Q: The target is the addiction module antitoxin RelB from Candidatus Peregrinibacteria.

Target sequence: MAFRSSAKRDLARIARPLRRTILAACRDVFDDWAIGKPLRGPLSGYRMHRAGVYRILYAVRESASIEIVAIGHRKDIYERVTK

Starting minibinder: MRETKRAIDRAARRDPREGIDVANRAMDRLEDEMERTGAGNGSEPSNQIDELDAIKIQLYALAN

The predicted pose of the binder on its target:
């Protein structure tokens, strides 16, 4: 179970009660990586899982290991990650 | 949803960021609906939000 440094920073900026909800959603991804949707275009190769208004962006590596690469609000995350 | 996609397309032809704004407003309405009704992932409003997320990703690629 791995969080990229950027995702750790993202999580730290989120208020503690909401952080618990988001971490539960991350556990769901780790339990079953297929739960999120594959992304296309500029984010091809990544998957996205939704937790309320938040999005969890992750990659599944060849060994089925999962890396959470970004966490953010739906209104902000896509601009940040497509730069 | 067909009407929403048409509105997004019209706005995005002018400026991809206008299309993003239309999509965000539609998502606000869907999220309000889900909160009122207790709908979760896998519901129709949830599926529509997923479609809007995919559209927004493409529009951000054009805007950036």

A: All structures here are predicted, and every binding outcome is computed from their interfaces rather than measured.

Q: What happens with glutamine in place of the binder's Met27, aspartate in place of Asn47 and phenylalanine in place of Gln58?

A: Met27, in helix 2, rests against target Arg74, while the other two, in helix 3, have no steady target contact. Predicted affinity is far higher, and this becomes the working design. Gln27 keeps the packing and adds a hydrogen bond to Arg74, Asp47 forms a salt bridge with target Lys37, and Phe58 finds no lasting partner. Both new polar contacts plausibly suit these basic residues, but no single mutation can take the credit.

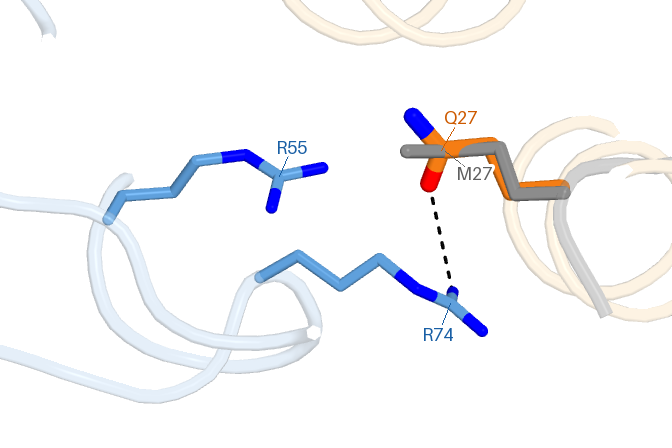
Glutamine in place of Met27 near target Arg55 and Arg74, with the old side chain gray, the new one orange and target residues blue. Only one of the repeated predictions is pictured each time, with dashes for its possible hydrogen bonds; the description keeps to bonds found in a majority of the models.

Q: How about methionine in place of Ile49, arginine in place of Lys56 and arginine in place of Ala61?

A: In helix 3, Ile49 touches target Arg50 and Ala61 touches target Pro42. Lys56 hydrogen-bonds to the backbone of target Arg74, close to its positive charge. The design ranks worse. The replacements keep those contacts, including the like-charge pairing, but binder Gln27 loses its hydrogen bond. Extra bulk and positive charge may fit this basic surface poorly.

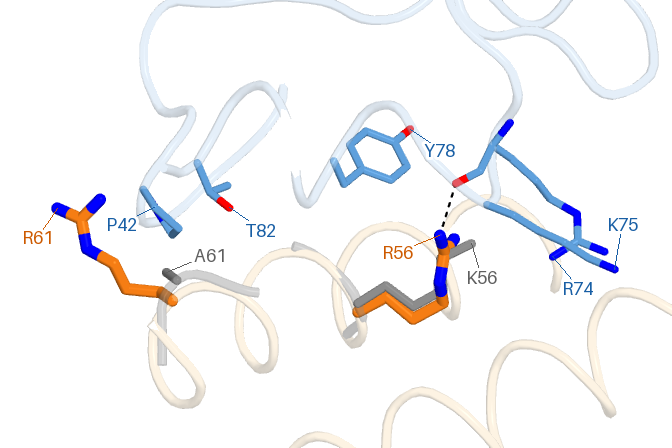
Arginine in place of Lys56 and of Ala61, with target Pro42, Arg74 and Tyr78.

Q: And aspartate in place of each of Glu31, Lys56 and Asn64?

A: Glu31, in helix 2, forms a salt bridge with target Arg74, Lys56 bonds to that residue's backbone, and the terminal Asn64 hydrogen-bonds to target Thr82. The calculation strongly disfavors the combination. It yields no reliable binding arrangement, so contacts cannot show which mutation is responsible.

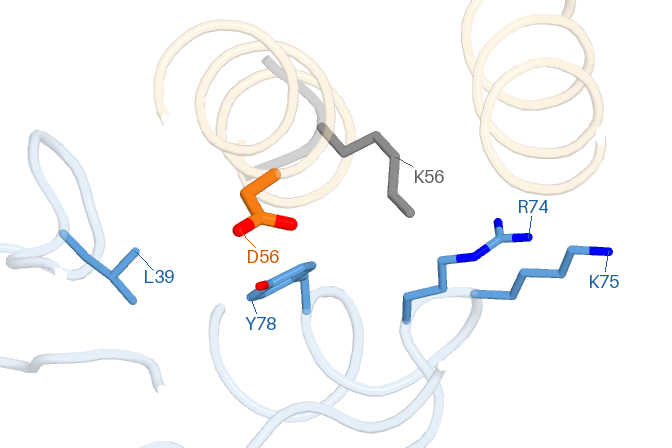
Aspartate in place of Lys56, overlaid on the earlier pose near target Arg74 and Tyr78.

Q: What does tyrosine in place of Asp53 do?

A: Asp53, in helix 3, makes a salt bridge with target Arg55 and a hydrogen bond to target Tyr78. Predicted affinity is far lower, and the binder's placement becomes uncertain. A large neutral ring probably cannot stand in for a compact acid here.

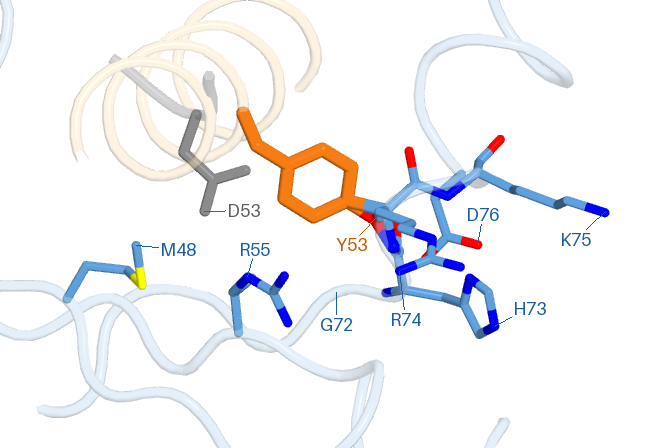
Tyrosine in place of Asp53, with target Met48, Arg55 and Arg74.

Q: What about arginine in place of Asp28?

A: From helix 2, Asp28 forms salt bridges with target Arg74 and Lys75. This design ranks far worse, with no dependable model of the complex. Reversing the charge likely turns attraction into repulsion.

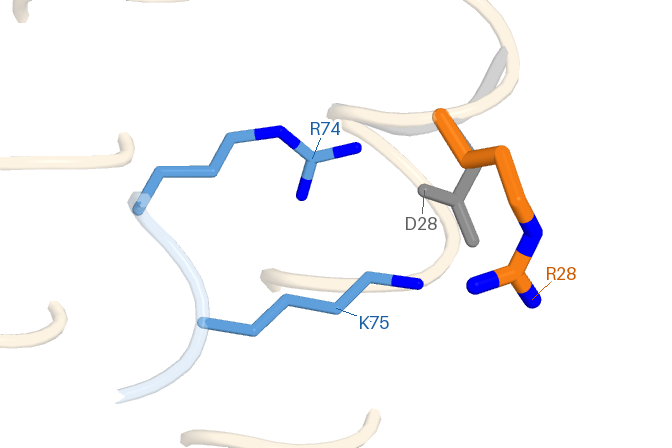
Arginine in place of Asp28, overlaid on the earlier pose beside target Arg74 and Lys75.

Q: And arginine in place of Ile57?

A: Ile57, in helix 3, nestles against target Leu39, Pro42, Leu43 and Tyr78. The mutation is heavily disfavored by the calculation, which cannot place the binder with confidence. The likely cost is burying a charge in a hydrophobic patch.

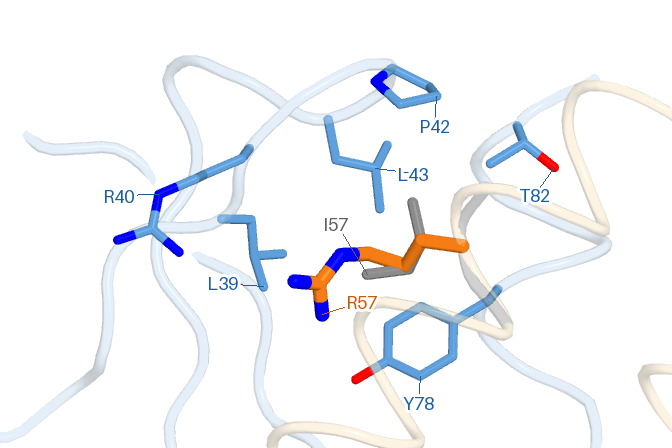
Arginine in place of Ile57, overlaid on the earlier pose among target Leu39, Pro42, Leu43 and Tyr78.

Q: What comes of isoleucine in place of Pro16, lysine in place of Arg17 and valine in place of Gln27?

A: All sit in helix 2. Pro16 has no regular target partner, Arg17 pairs with target Glu79, and Gln27 hydrogen-bonds to target Arg74. Predicted affinity is much lower. Neither Ile16 nor Lys17 holds a target contact, and Val27 only packs against Arg74. Losing the salt bridge, the hydrogen bond or both could explain the drop.

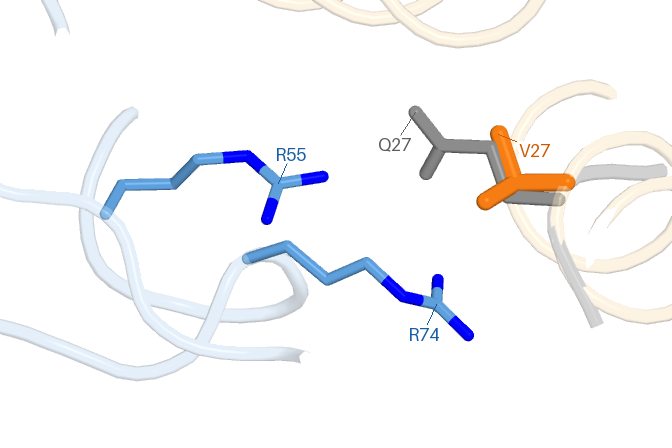
Valine in place of Gln27, with target Arg55 and Arg74.

Q: What about isoleucine in place of Gln27, alone?

A: Gln27 both leans on target Arg74 and hydrogen-bonds to it. The design ranks far worse. Ile27 keeps only the packing, and hydrogen bonds also disappear from binder Ser46 and Asp53 to target Arg50 and Tyr78, respectively. This suggests that position 27 needs a hydrogen-bonding tip as well as bulk.

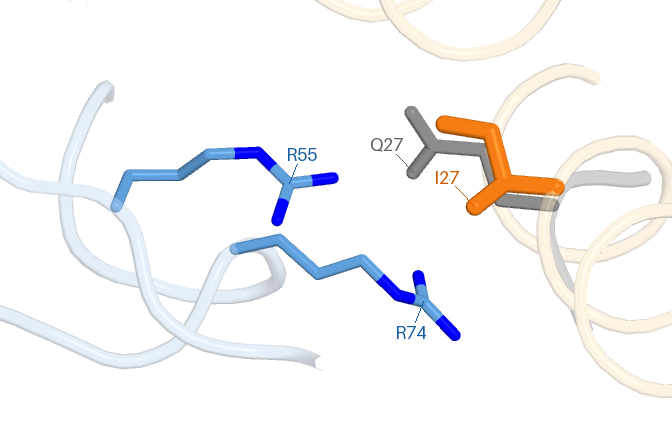
Isoleucine in place of Gln27, with target Arg55 and Arg74.

Q: How does histidine in place of Glu31 fare?

A: Glu31 lies against target Arg74 and pairs with its charge. The calculation strongly disfavors histidine and leaves the binding geometry unresolved. Being mostly neutral, histidine probably cannot replace the salt bridge.

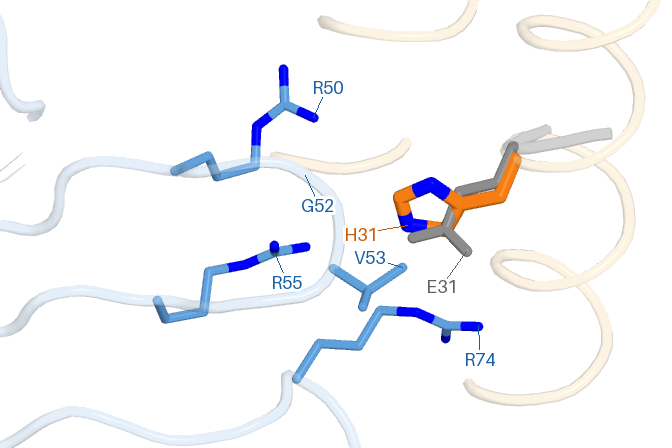
Histidine in place of Glu31, with target Arg50, Arg55 and Arg74.

Q: And leucine in place of Lys56?

A: Lys56 bonds to the backbone of target Arg74 while bringing like charges together. Predicted affinity is higher, making this the working design. Leu56 packs against target Tyr78, and binder Asn24 gains a backbone hydrogen bond with Arg74, though binder Asp47 loses its salt bridge. Nonpolar packing together with reduced repulsion seems to outweigh the lost bonds.

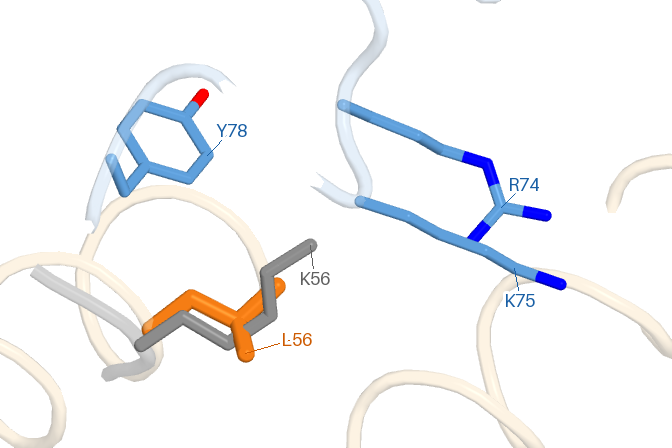
Leucine in place of Lys56, with target Arg74, Lys75 and Tyr78.

Q: What does glutamate in place of Asn24 do?

A: Asn24, in helix 2, has that backbone bond with target Arg74 and touches target Lys75. The ranking is essentially unchanged, so the working design keeps asparagine. Glu24 makes the same contacts, while binder Tyr60 loses a hydrogen bond to Lys75. The added charge forms no salt bridge, which may be why it brings no gain.

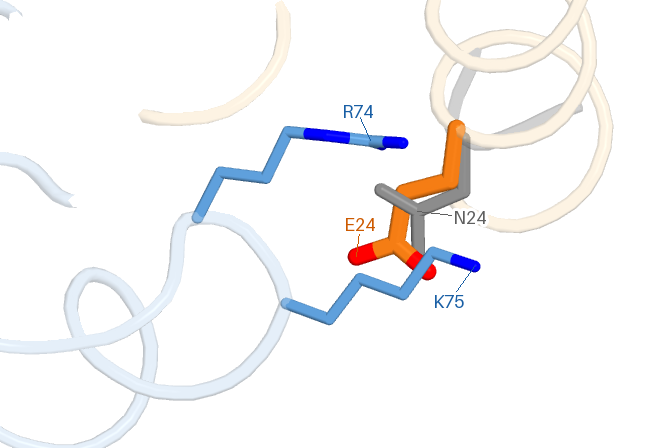
Glutamate in place of Asn24, with target Arg74 and Lys75.

Q: How about tryptophan in place of Tyr60?

A: Tyr60, in helix 3, lies against target Tyr78 and Glu79 and hydrogen-bonds to the backbone of target Lys75. The mutation is favored by the calculation and joins the working design. Trp60 keeps the packing partners but not the hydrogen bond, and binder Arg17 loses its salt bridge with Glu79. The larger ring may cover this surface better, though the contacts alone do not explain the gain.

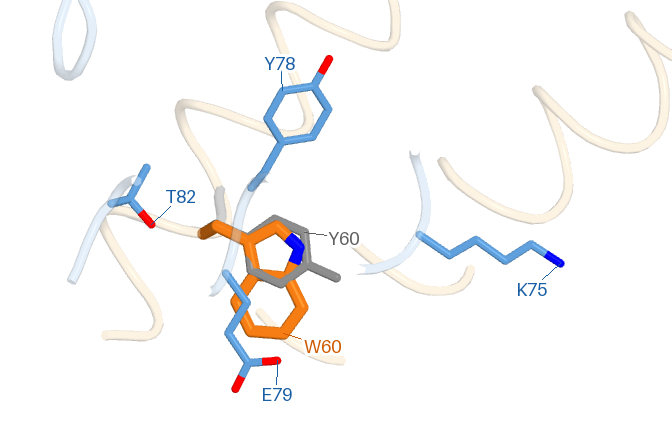
Tryptophan in place of Tyr60, with target Lys75, Tyr78 and Glu79.

Q: And tryptophan in place of Asn64?

A: Asn64 now hydrogen-bonds to target Thr82 and the backbone of target Glu79, and touches target Lys83. This design ranks far worse. Trp64 rests on Thr82 and Lys83 without either hydrogen bond, suggesting that a small amide anchors this end better than a bulky ring.

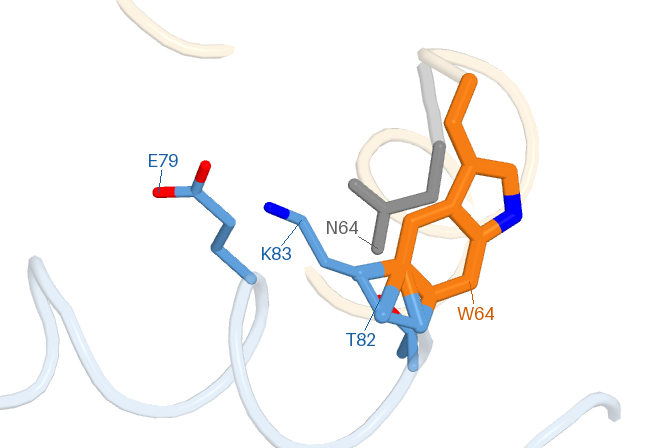
Tryptophan in place of Asn64, with target Glu79, Thr82 and Lys83.

Q: What happens with glutamate in place of Ile49?

A: Ile49 packs against target Arg50. Predicted affinity is far lower, and no trustworthy pose emerges. An acid near arginine looks attractive, but this position may need nonpolar contact with the arginine's side chain, whose charge is already paired with binder Asp50.

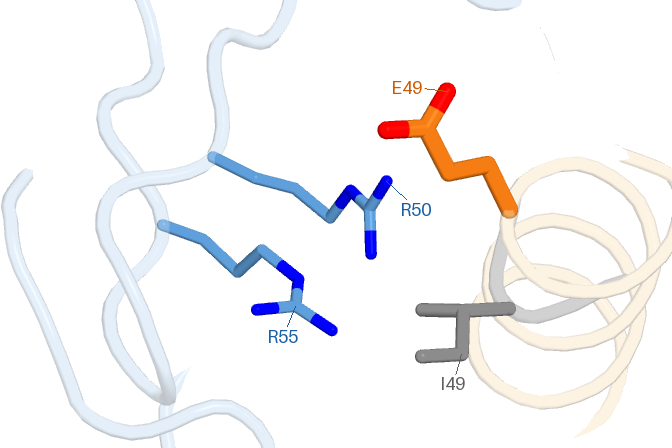
Glutamate in place of Ile49, overlaid on the earlier pose near target Arg50 and Arg55.

Q: What about valine in place of Ile49, isoleucine in place of Leu56 and phenylalanine in place of Ala61?

A: Ile49 touches target Arg50, Leu56 touches target Tyr78, and Ala61 meets target Pro42 and Thr82. The calculation disfavors this design. Val49 and Ile56 keep their partners, while Phe61 touches only Pro42, which binder Ile57 no longer reaches. The ring may crowd that patch, but its effect is not isolated.

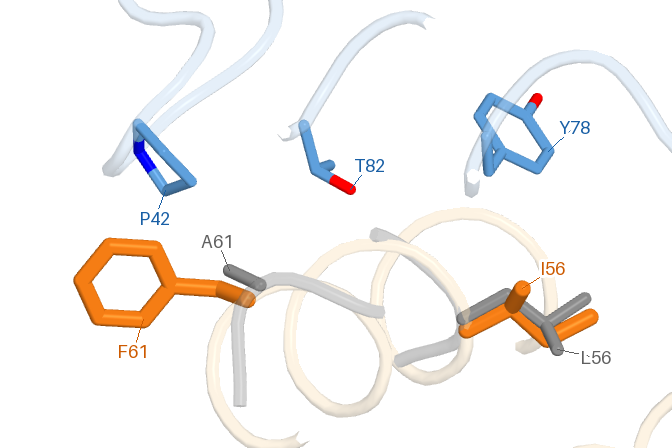
Phenylalanine in place of Ala61 and isoleucine in place of Leu56, with target Pro42, Tyr78 and Thr82.

Q: And isoleucine in place of Gln27, aspartate in place of Glu31 and tyrosine in place of Trp60?

A: Gln27 and Glu31 both hold target Arg74, and Trp60 covers target Tyr78 and Glu79. The result ranks far worse. Ile27 lacks the hydrogen bond, Asp31 keeps the salt bridge but not the packing, and Tyr60 regains its bond to target Lys75. Ile27 and Tyr60 each rank worse in single comparisons, so both probably contribute, while the role of Asp31 is unclear.

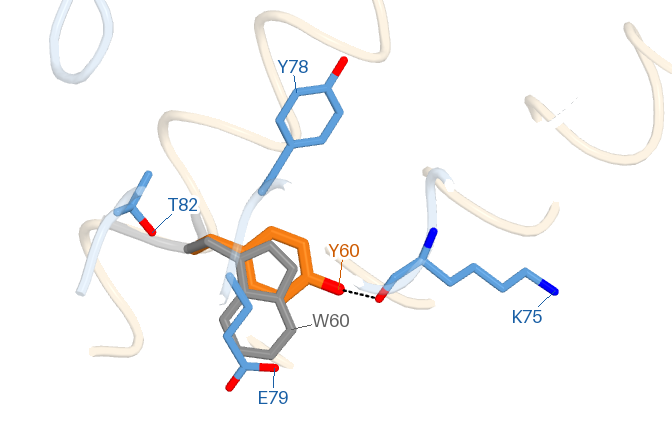
Tyrosine in place of Trp60, with target Lys75, Tyr78 and Glu79.

Q: Which design is best overall?

A: It is the working design carrying Gln27, Asp47, Leu56, Phe58 and Trp60. It ranks far better than the start, and its interface is predicted with confidence.

Final sequence: MRETKRAIDRAARRDPREGIDVANRAQDRLEDEMERTGAGNGSEPSDQIDELDAILIFLWALAN

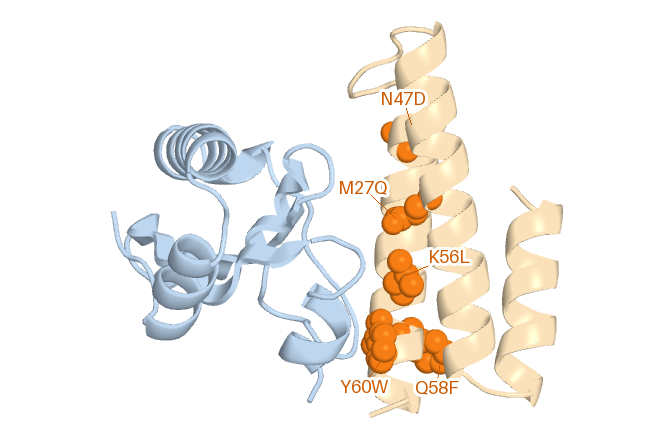
The whole final complex, with the target pale blue, the binder pale orange and side chains that differ from the start as orange spheres.

Q: What does this target want from a binder?

A: The predictions favor acids that reach the target's basic residues: Asp28 for Arg74 and Lys75, Glu31 for Arg74, and Asp53 for Arg55. Binder Asp50 and Ser46 also engage target Arg50, though neither is varied. Hydrogen-bonding amides are preferred at binder position 27, facing target Arg74, and at 64, facing target Thr82.

They also favor nonpolar packing, with Ile49 on target Arg50, Ile57 in the patch around target Leu39, and Leu56 and Trp60 on target Tyr78. Small Ala61 appears suitable, though larger residues are tried there only alongside other mutations. The calculation disfavors removing the paired acids at 28, 31 or 53, putting charge at 49 or 57, and trading the amides at 27 or 64 for hydrophobic bulk.